# A minibinder against a Shewanella N-acetyltransferase

A loop tryptophan, near a second tryptophan and several glutamates, marked the site studied here on a RimJ/RimL family protein N-acetyltransferase from Shewanella. All structures were models of the target with its binder, and every outcome was predicted from them rather than measured.

Target sequence: MTSVSLLPWRLARLQLRQLRPDDISPFHGYRSDPRVARLQGWTPYTLSQSEAFINEQSRLVFPQAGTWQQLALALVANDKLIGDVGIWLADTFTEAEFGLSITYNAQGQRYGTEAVSGVIALLFAATPVQRIIACTDHRNTACINALSRADMTLEVSREAQYKGEICQELQFAITRQDFEQR

Starting binder sequence: NKEAAKKKFDEFAEKMEEFRASGKSNDEFREFMRQLYEEFHEFLEENGIKPYPSEEEKERRREFRRRYFQ

Backbone model:
Amino acid sequence: MTSVSLLPWRLARLQLRQLRPDDISPFHGYRSDPRVARLQGWTPYTLSQSEAFINEQSRLVFPQAGTWQQLALALVANDKLIGDVGIWLADTFTEAEFGLSITYNAQGQRYGTEAVSGVIALLFAATPVQRIIACTDHRNTACINALSRADMTLEVSREAQYKGEICQELQFAITRQDFEQR
Amino acid sequence: NKEAAKKKFDEFAEKMEEFRASGKSNDEFREFMRQLYEEFHEFLEENGIKPYPSEEEKERRREFRRRYFQ
């Protein structure tokens, strides 16, 4: 099996890279923060959950189909973890979904916009997917703006259940064709 | 059919790595990748593999998202 060696994927201020055990502490810092979890579908993590997650994810080889893989979102300047990007690839490598989490104190600096643009470029460069989707709570204005700035368009609005509550989930998409025409 | 797509993807990835190691420009890489993309999708079509995930796969994706990413 030949691995794809496009990581680390460097952007202006951020890089996407494989998670590693040294990321446990900063990962737990934001994954246990209810301010970060507020509009996400996950509940704050215990330390044990954070350790298990990072240890499992650090052993995965990107990209893989049929599972959620998480990549570190880290500052280029000092390799500090500030978030993560989850990626799902269809079994036939035709479609991807992604989502992201960013530590509270790094929010509001347009890291989300940079990350969205970067993961789209990475997925189209590393895989043969025809389209990429992302889903967010309709109240998550920061995420909606970041997706729109990356040229994704709203295609579906549906009722969903986040942490036992009914909400409106927005699904955004971008096709390879649209991406290549930019 | 997912085994066939996985095998074709491994071939795709190998070709991509060989091209990156060749030291060619980013523009040449983009054009090469367009050709690989087209080859991959022709393979799917020729083998009757649907170009979209099944409803069962979409449900599994959402369930995993709830546990690990959500």

The binder had 70 residues and three helices. Its first two helices set Phe9, Phe12 and Phe40 around the target's Pro128. The third helix and the tail brought Arg61 and Arg65 against the target's Trp68 and its acidic neighbours, Glu95, Glu97 and Glu169. Each variant carried replacements in the binder and was made from, and compared with, the incumbent, the best design at that point.

## The loops and the edge of helix 1

Tyr52Gly with Gln70Asn came out ahead in the prediction. The binder's terminal glutamine had rested on target Gly41 and Trp42, with a backbone hydrogen bond to Trp42. Asparagine bonded through its backbone to Gly41 instead and lay against target Gly99. Position 52 only grazed the target before and after. Elsewhere, binder Glu17 and Phe69 gained hydrogen bonds to target Ser5 and Arg31, respectively. Neither replacement could be credited alone, and both entered the new incumbent.

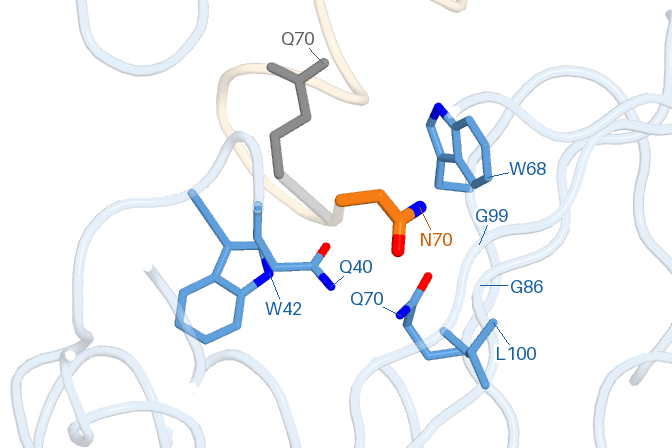
Gln70Asn, with the old side chain gray, the new one orange, and target residues including Trp42 and Gly99 blue. In every panel, a dashed line is a polar contact in that particular model; the text goes by what most predictions agree on, which may be fewer bonds.

Glu17Ala left predicted affinity essentially unchanged and was not kept. The hydrogen bond to target Ser5 gave way to a nonpolar contact with target Val4, suggesting that the bond was worth little or was easily compensated.

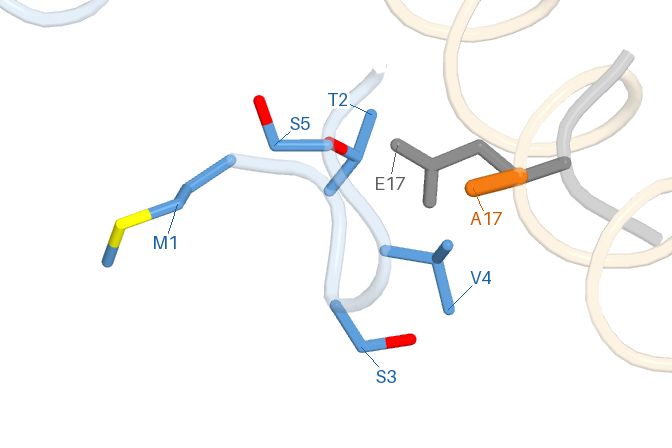
Glu17Ala beside target Ser3, Val4 and Ser5.

## Helix 3 and its supporting contacts

With Glu57Ser, predicted affinity fell sharply. The glutamate had lain along target Ala90 and Asp91 and hydrogen-bonded to the Asp91 backbone, whereas serine merely brushed target Trp88. Removing one of two nearby negative charges might have seemed helpful, but the glutamate's contacts apparently outweighed any repulsion.

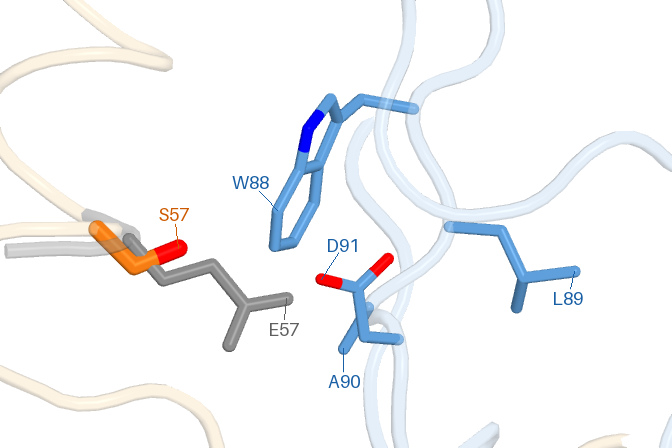
Glu57Ser beside target Trp88, Ala90 and Asp91.

Lys2Gln, Tyr37Phe, Phe40Ile and Arg61Ala together came out far behind in the prediction. The variant could not be placed reliably, so its contacts were unknown. In the incumbent, Lys2 had met target Asp91, both aromatic rings had rested on target Pro128, and Arg61 had formed salt bridges with target Glu95 and Glu97. Alanine cannot make such bridges, a plausible cause that this combination did not isolate.

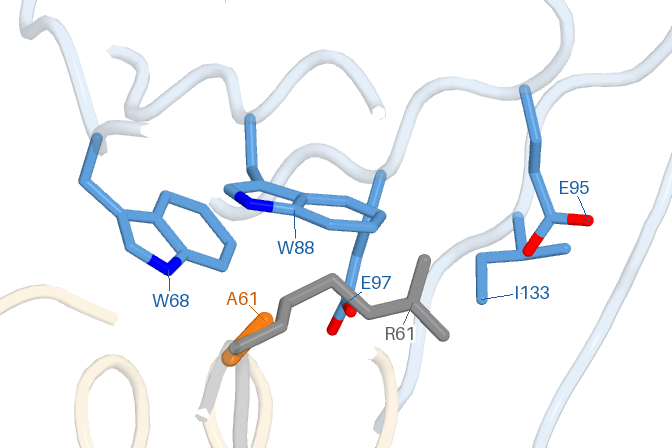
Arg61Ala among target Trp68, Trp88, Glu95 and Glu97.

For His41Ile, Ile49Pro, Arg61His and Phe64Met, the predicted effect was strongly negative, again without a dependable binding mode. Isoleucine's side chain could not reproduce the hydrogen bond from binder His41 to the backbone of target Pro128. Histidine, shorter than arginine and mostly neutral, was also unlikely to bridge two target glutamates from position 61.

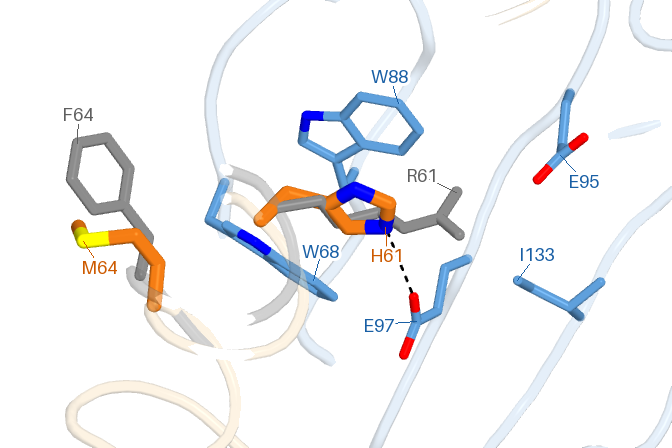
Arg61His and Phe64Met near target Trp68, Trp88 and Glu97.

Arg60Tyr with Tyr68His came out about level in the prediction, and the incumbent stayed. Binder position 60 traded a salt bridge with target Asp91 for packing against target Trp88. The backbone hydrogen bond at binder position 68 moved from target Tyr45 to Arg31, while binder Phe69 lost its own bond to that arginine. Gains and losses may have cancelled.

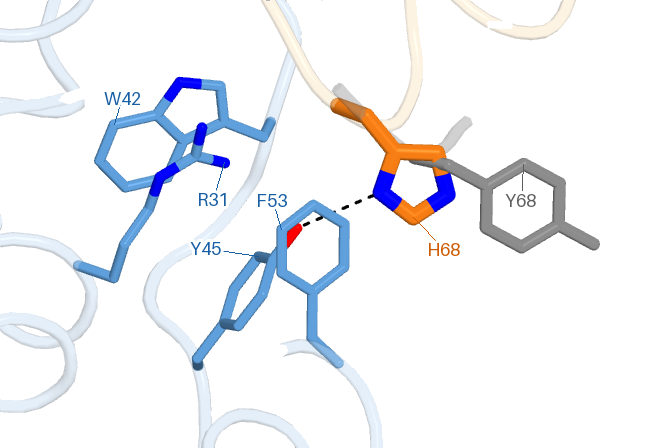
Binder Tyr68His near target Arg31 and Tyr45.

The modelled interface deteriorated greatly with Glu17Gln, Leu44Val, Glu57Asp and Asn70Ala. Aspartate gained a hydrogen bond to target Trp88 but lost the one to the backbone of target Asp91, while staying near its like charge. Binder Ala70 lost the bond to target Gly41, although Val44 gained packing against target Thr94. The result was consistent with position 57 needing glutamate's length as well as its acid group, without proving it.

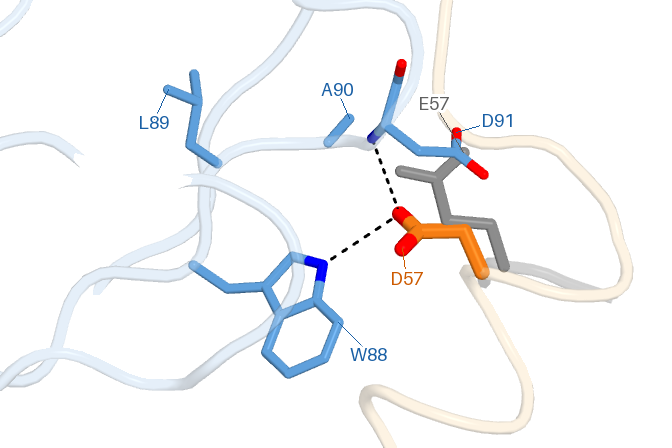
Glu57Asp beside target Trp88 and Asp91.

## Around the target's Asp91 loop and acidic strands

Pro53Arg was expected to reduce affinity severely. Proline had sat against target Ala90 and Glu95, and the variant found no trustworthy placement. Although the neighbourhood was acidic, a compact ring that stiffened the loop before helix 3 probably suited it better than a long, flexible cation.

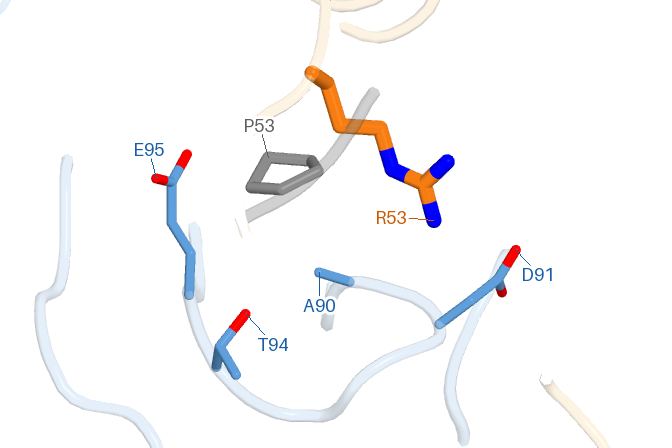
Pro53Arg, laid onto the earlier design's pose, near target Ala90, Asp91 and Glu95.

Lys2Arg came out behind in the prediction. Arginine kept lysine's packing against target Asp91 and even added a salt bridge. Binder Glu17 lost its bond to target Ser5, but that loss had been tolerated in Glu17Ala, so the contacts did not explain the result.

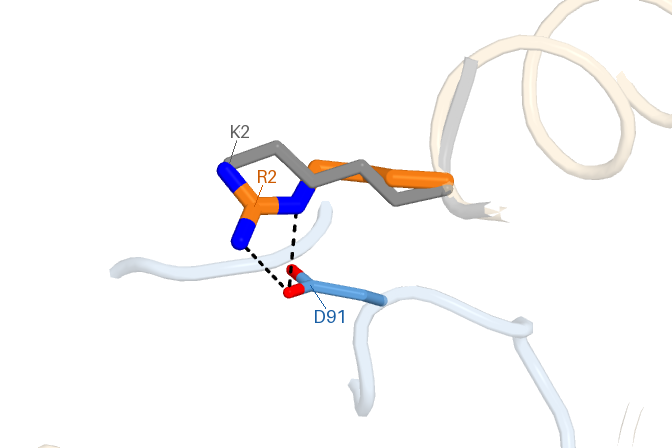
Lys2Arg beside target Asp91.

With Phe40Tyr, Gly52Tyr, Arg61Lys and Phe64Lys, predicted affinity fell steeply. Binder Lys61 still met both target tryptophans and paired with target Glu97, but no longer with Glu95. Arginine's broad guanidinium group may have been needed to serve both acids. Binder Tyr40 lost contact with target Phe93, and Pro53, next to the restored tyrosine, left target Ala90. New hydrogen bonds from Tyr40 and Lys64 to the target backbone evidently did not compensate.

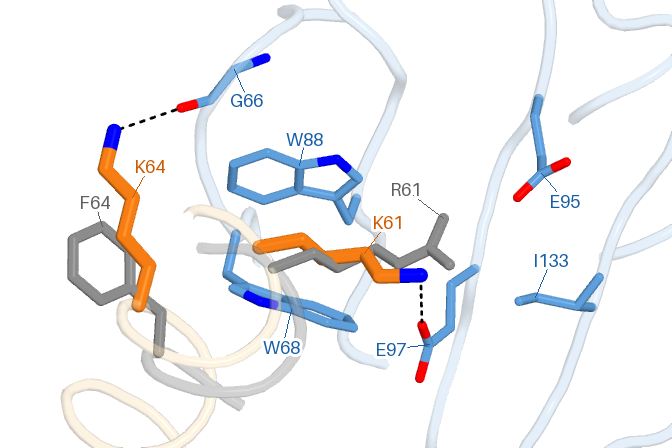
Arg61Lys and Phe64Lys near target Gly66, Trp88, Glu95 and Glu97.

The predicted effect of Glu17Lys, Lys50Arg, Arg61Gln and Arg65Ile was negative. Binder positions 61 and 65 still leaned on target Trp68, but their salt bridges to target Glu95, Glu97 and Glu169 vanished, leaving glutamine hydrogen-bonded to Glu97. The new residues at 17 and 50 hardly reached the target, so lost charge pairing was the likeliest explanation.

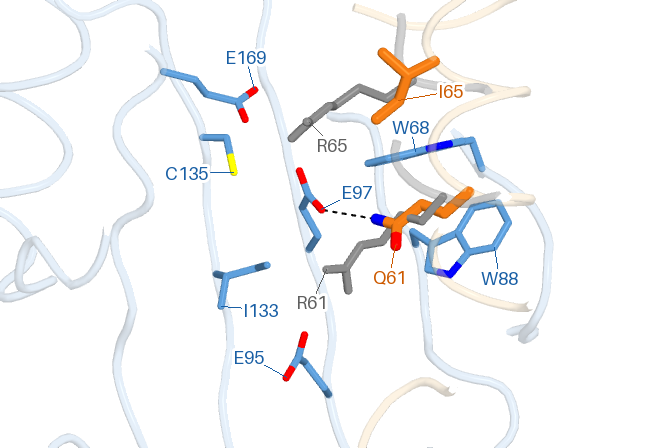
Arg61Gln and Arg65Ile near target Trp68, Glu97 and Glu169.

## The binder's tail

Lys6Val, Glu17Ser, Glu57Tyr and Phe69Gln were together expected to reduce affinity greatly, and no credible complex emerged. Binder Lys6 had touched target Phe93, and binder Phe69 had nestled among the target's Phe53, Trp68 and Gln70. Losing that ring could have mattered, but replacing Glu57 had already been very costly on its own.

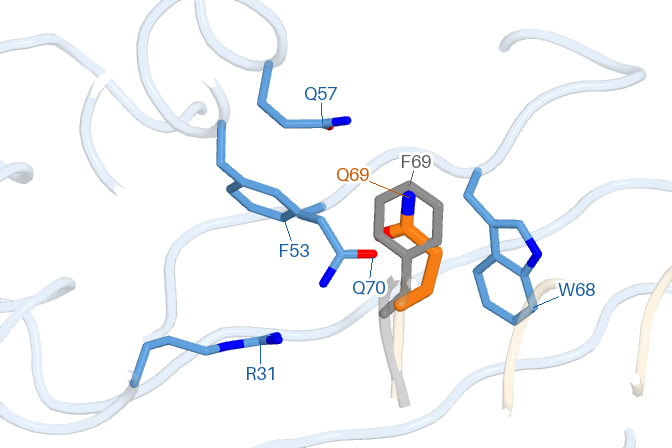
Phe69Gln near target Phe53, Trp68 and Gln70.

Under Phe40Ser, Glu57Pro, Tyr68Trp and Phe69Lys, the modelled interface deteriorated. The binder sat differently: Ser40 hydrogen-bonded to target Gln130 in place of the ring's packing on Phe93 and Pro128, and binder positions 57, 68 and 69 made no lasting contact. Removing anchors from separate patches probably allowed the shift.

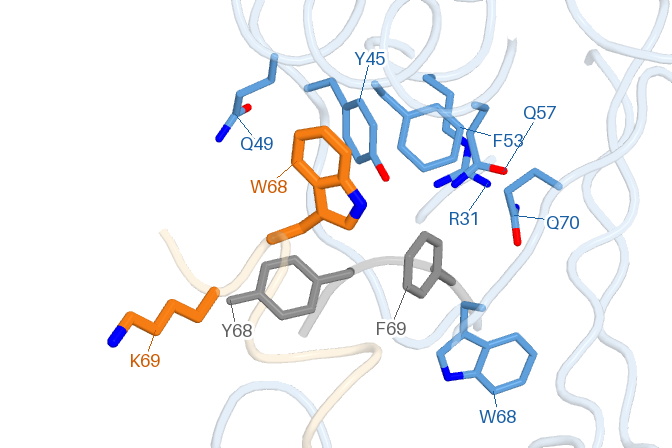
Binder Tyr68Trp and Phe69Lys with target Arg31, Tyr45 and Phe53.

Predicted affinity fell with Asn70Leu. The binder's terminal backbone bond moved from target Gly41 back to Trp42, and its packing moved from target Gly99 to Trp68. Binder Tyr37 also lost contact with target Gln130. A bulkier, nonpolar residue may have seated the tail less well than asparagine.

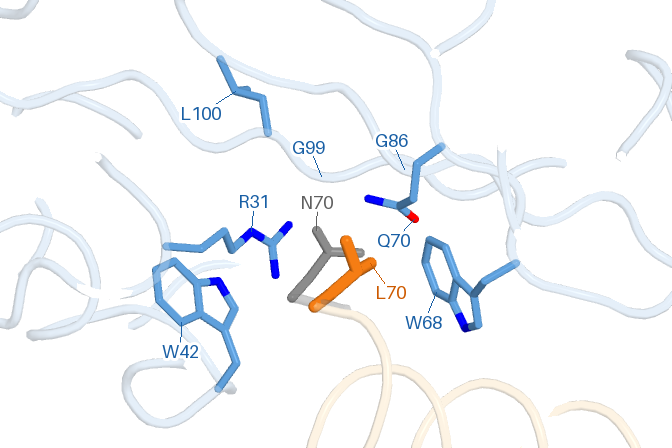
Asn70Leu near target Trp42, Trp68 and Gly99.

## The helical face around the target's Pro128

Phe9Trp, Glu17Val, Gly52His and Glu57Tyr came out far behind in the prediction, with no reliable placement. Binder Phe9 had fitted among target Pro63, Phe93, Thr127 and Pro128, where tryptophan might have been too large. The simultaneous loss of Glu57 left that inference uncertain.

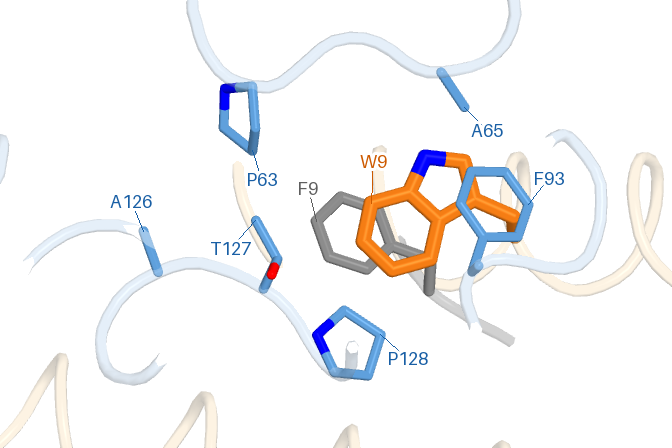
Phe9Trp among target Pro63, Phe93, Thr127 and Pro128.

Phe12Trp was expected to enhance affinity and was carried forward. Tryptophan retained the contacts with target Thr127 and Pro128 and extended to Ala126, which binder Met16 ceased to touch. The wider ring probably covered this loop more fully. The gain came despite losing the bond from binder Glu17 to target Ser5 and the bridge from binder Arg60 to target Asp91.

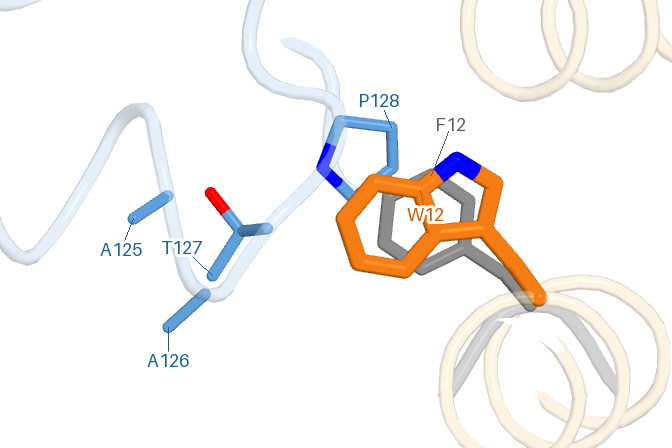
Phe12Trp beside target Ala126, Thr127 and Pro128.

With Met16Arg, Tyr37Arg, His41Tyr and Arg66Gly, the modelled interface improved, and this variant became the incumbent. Binder position 16 exchanged contact with target Leu6 for a hydrogen bond to the backbone of target Ala125. Binder Arg37 stayed on target Pro128 and gained a salt bridge with target Glu180, despite the target's nearby Arg176. Binder Tyr41 kept histidine's contacts, adding packing on target Thr94 and a hydrogen bond to target Gln130. Position 66 gave up a bond to the backbone of target Gln161. The added polar contacts plausibly helped, but no replacement was tested alone.

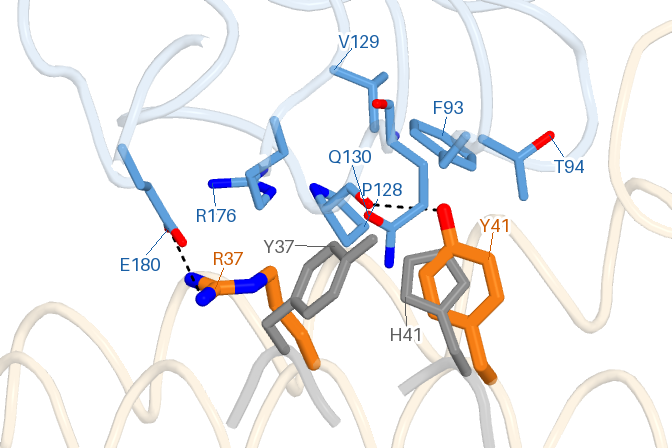
His41Tyr and Tyr37Arg near target Pro128, Gln130, Arg176 and Glu180.

Phe9Leu, Arg37Met, Phe40Leu and Pro51Ala had a strongly negative predicted effect, and the binder's position became uncertain. Both phenylalanines had covered target Phe93 and Pro128, which smaller leucines probably did less well. Methionine could not keep the salt bridge to target Glu180, and the proline that had met target Thr94 was gone.

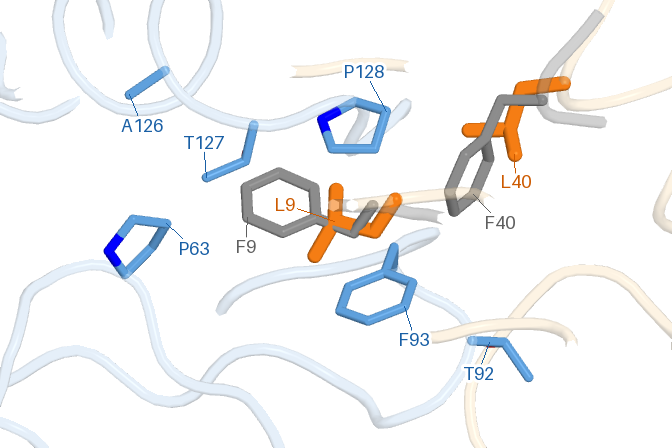
Phe9Leu and Phe40Leu near target Phe93 and Pro128.

## The whole interface

The best design carried Phe12Trp, Met16Arg, Tyr37Arg, His41Tyr, Tyr52Gly, Arg66Gly and Gln70Asn, and it came out far ahead of the start in the prediction. In its confidently modelled complex, the tail had found new partners. Binder Phe69 lay against target Phe98, Gly99, Leu100, Cys143 and Leu147, and Asn70 shared a backbone hydrogen bond with target Leu100.

Final binder sequence: NKEAAKKKFDEWAEKREEFRASGKSNDEFREFMRQLREEFYEFLEENGIKPGPSEEEKERRREFRGRYFN

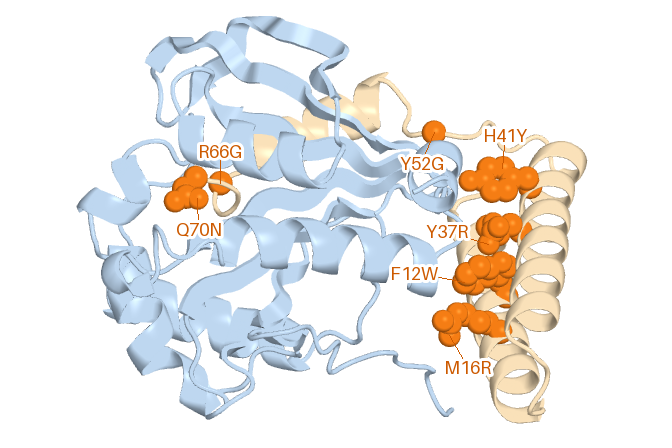
The final complex, with the target pale blue, the binder pale orange and side chains that differ from the start as orange spheres.

Around the target's Pro128, the predictions favored an aromatic face on the binder: phenylalanines at 9 and 40, and tryptophan at 12, the only gain traced to a single replacement. They also favored, as a group, tyrosine at 41 and arginines at 16 and 37, which offered polar partners to the target's backbone and Glu180.

Across the target's tryptophans and acidic strands, they favored arginines at 61 and 65, able both to lie on rings and to pair with glutamates. Near target Asp91 they preferred proline at 53 and a full-length glutamate at 57, and in the tail, phenylalanine at 69 and asparagine at 70.

Single replacements argued against shortening Glu57 to serine, placing arginine at 53 or 2, and ending in leucine. Combined replacements argued, less directly, against removing the arginines at 61 and 65 or the rings at 9 and 40. Charge matching alone was a poor guide, since the predictions seemed to reward it only when a side chain's shape and reach also suited the site.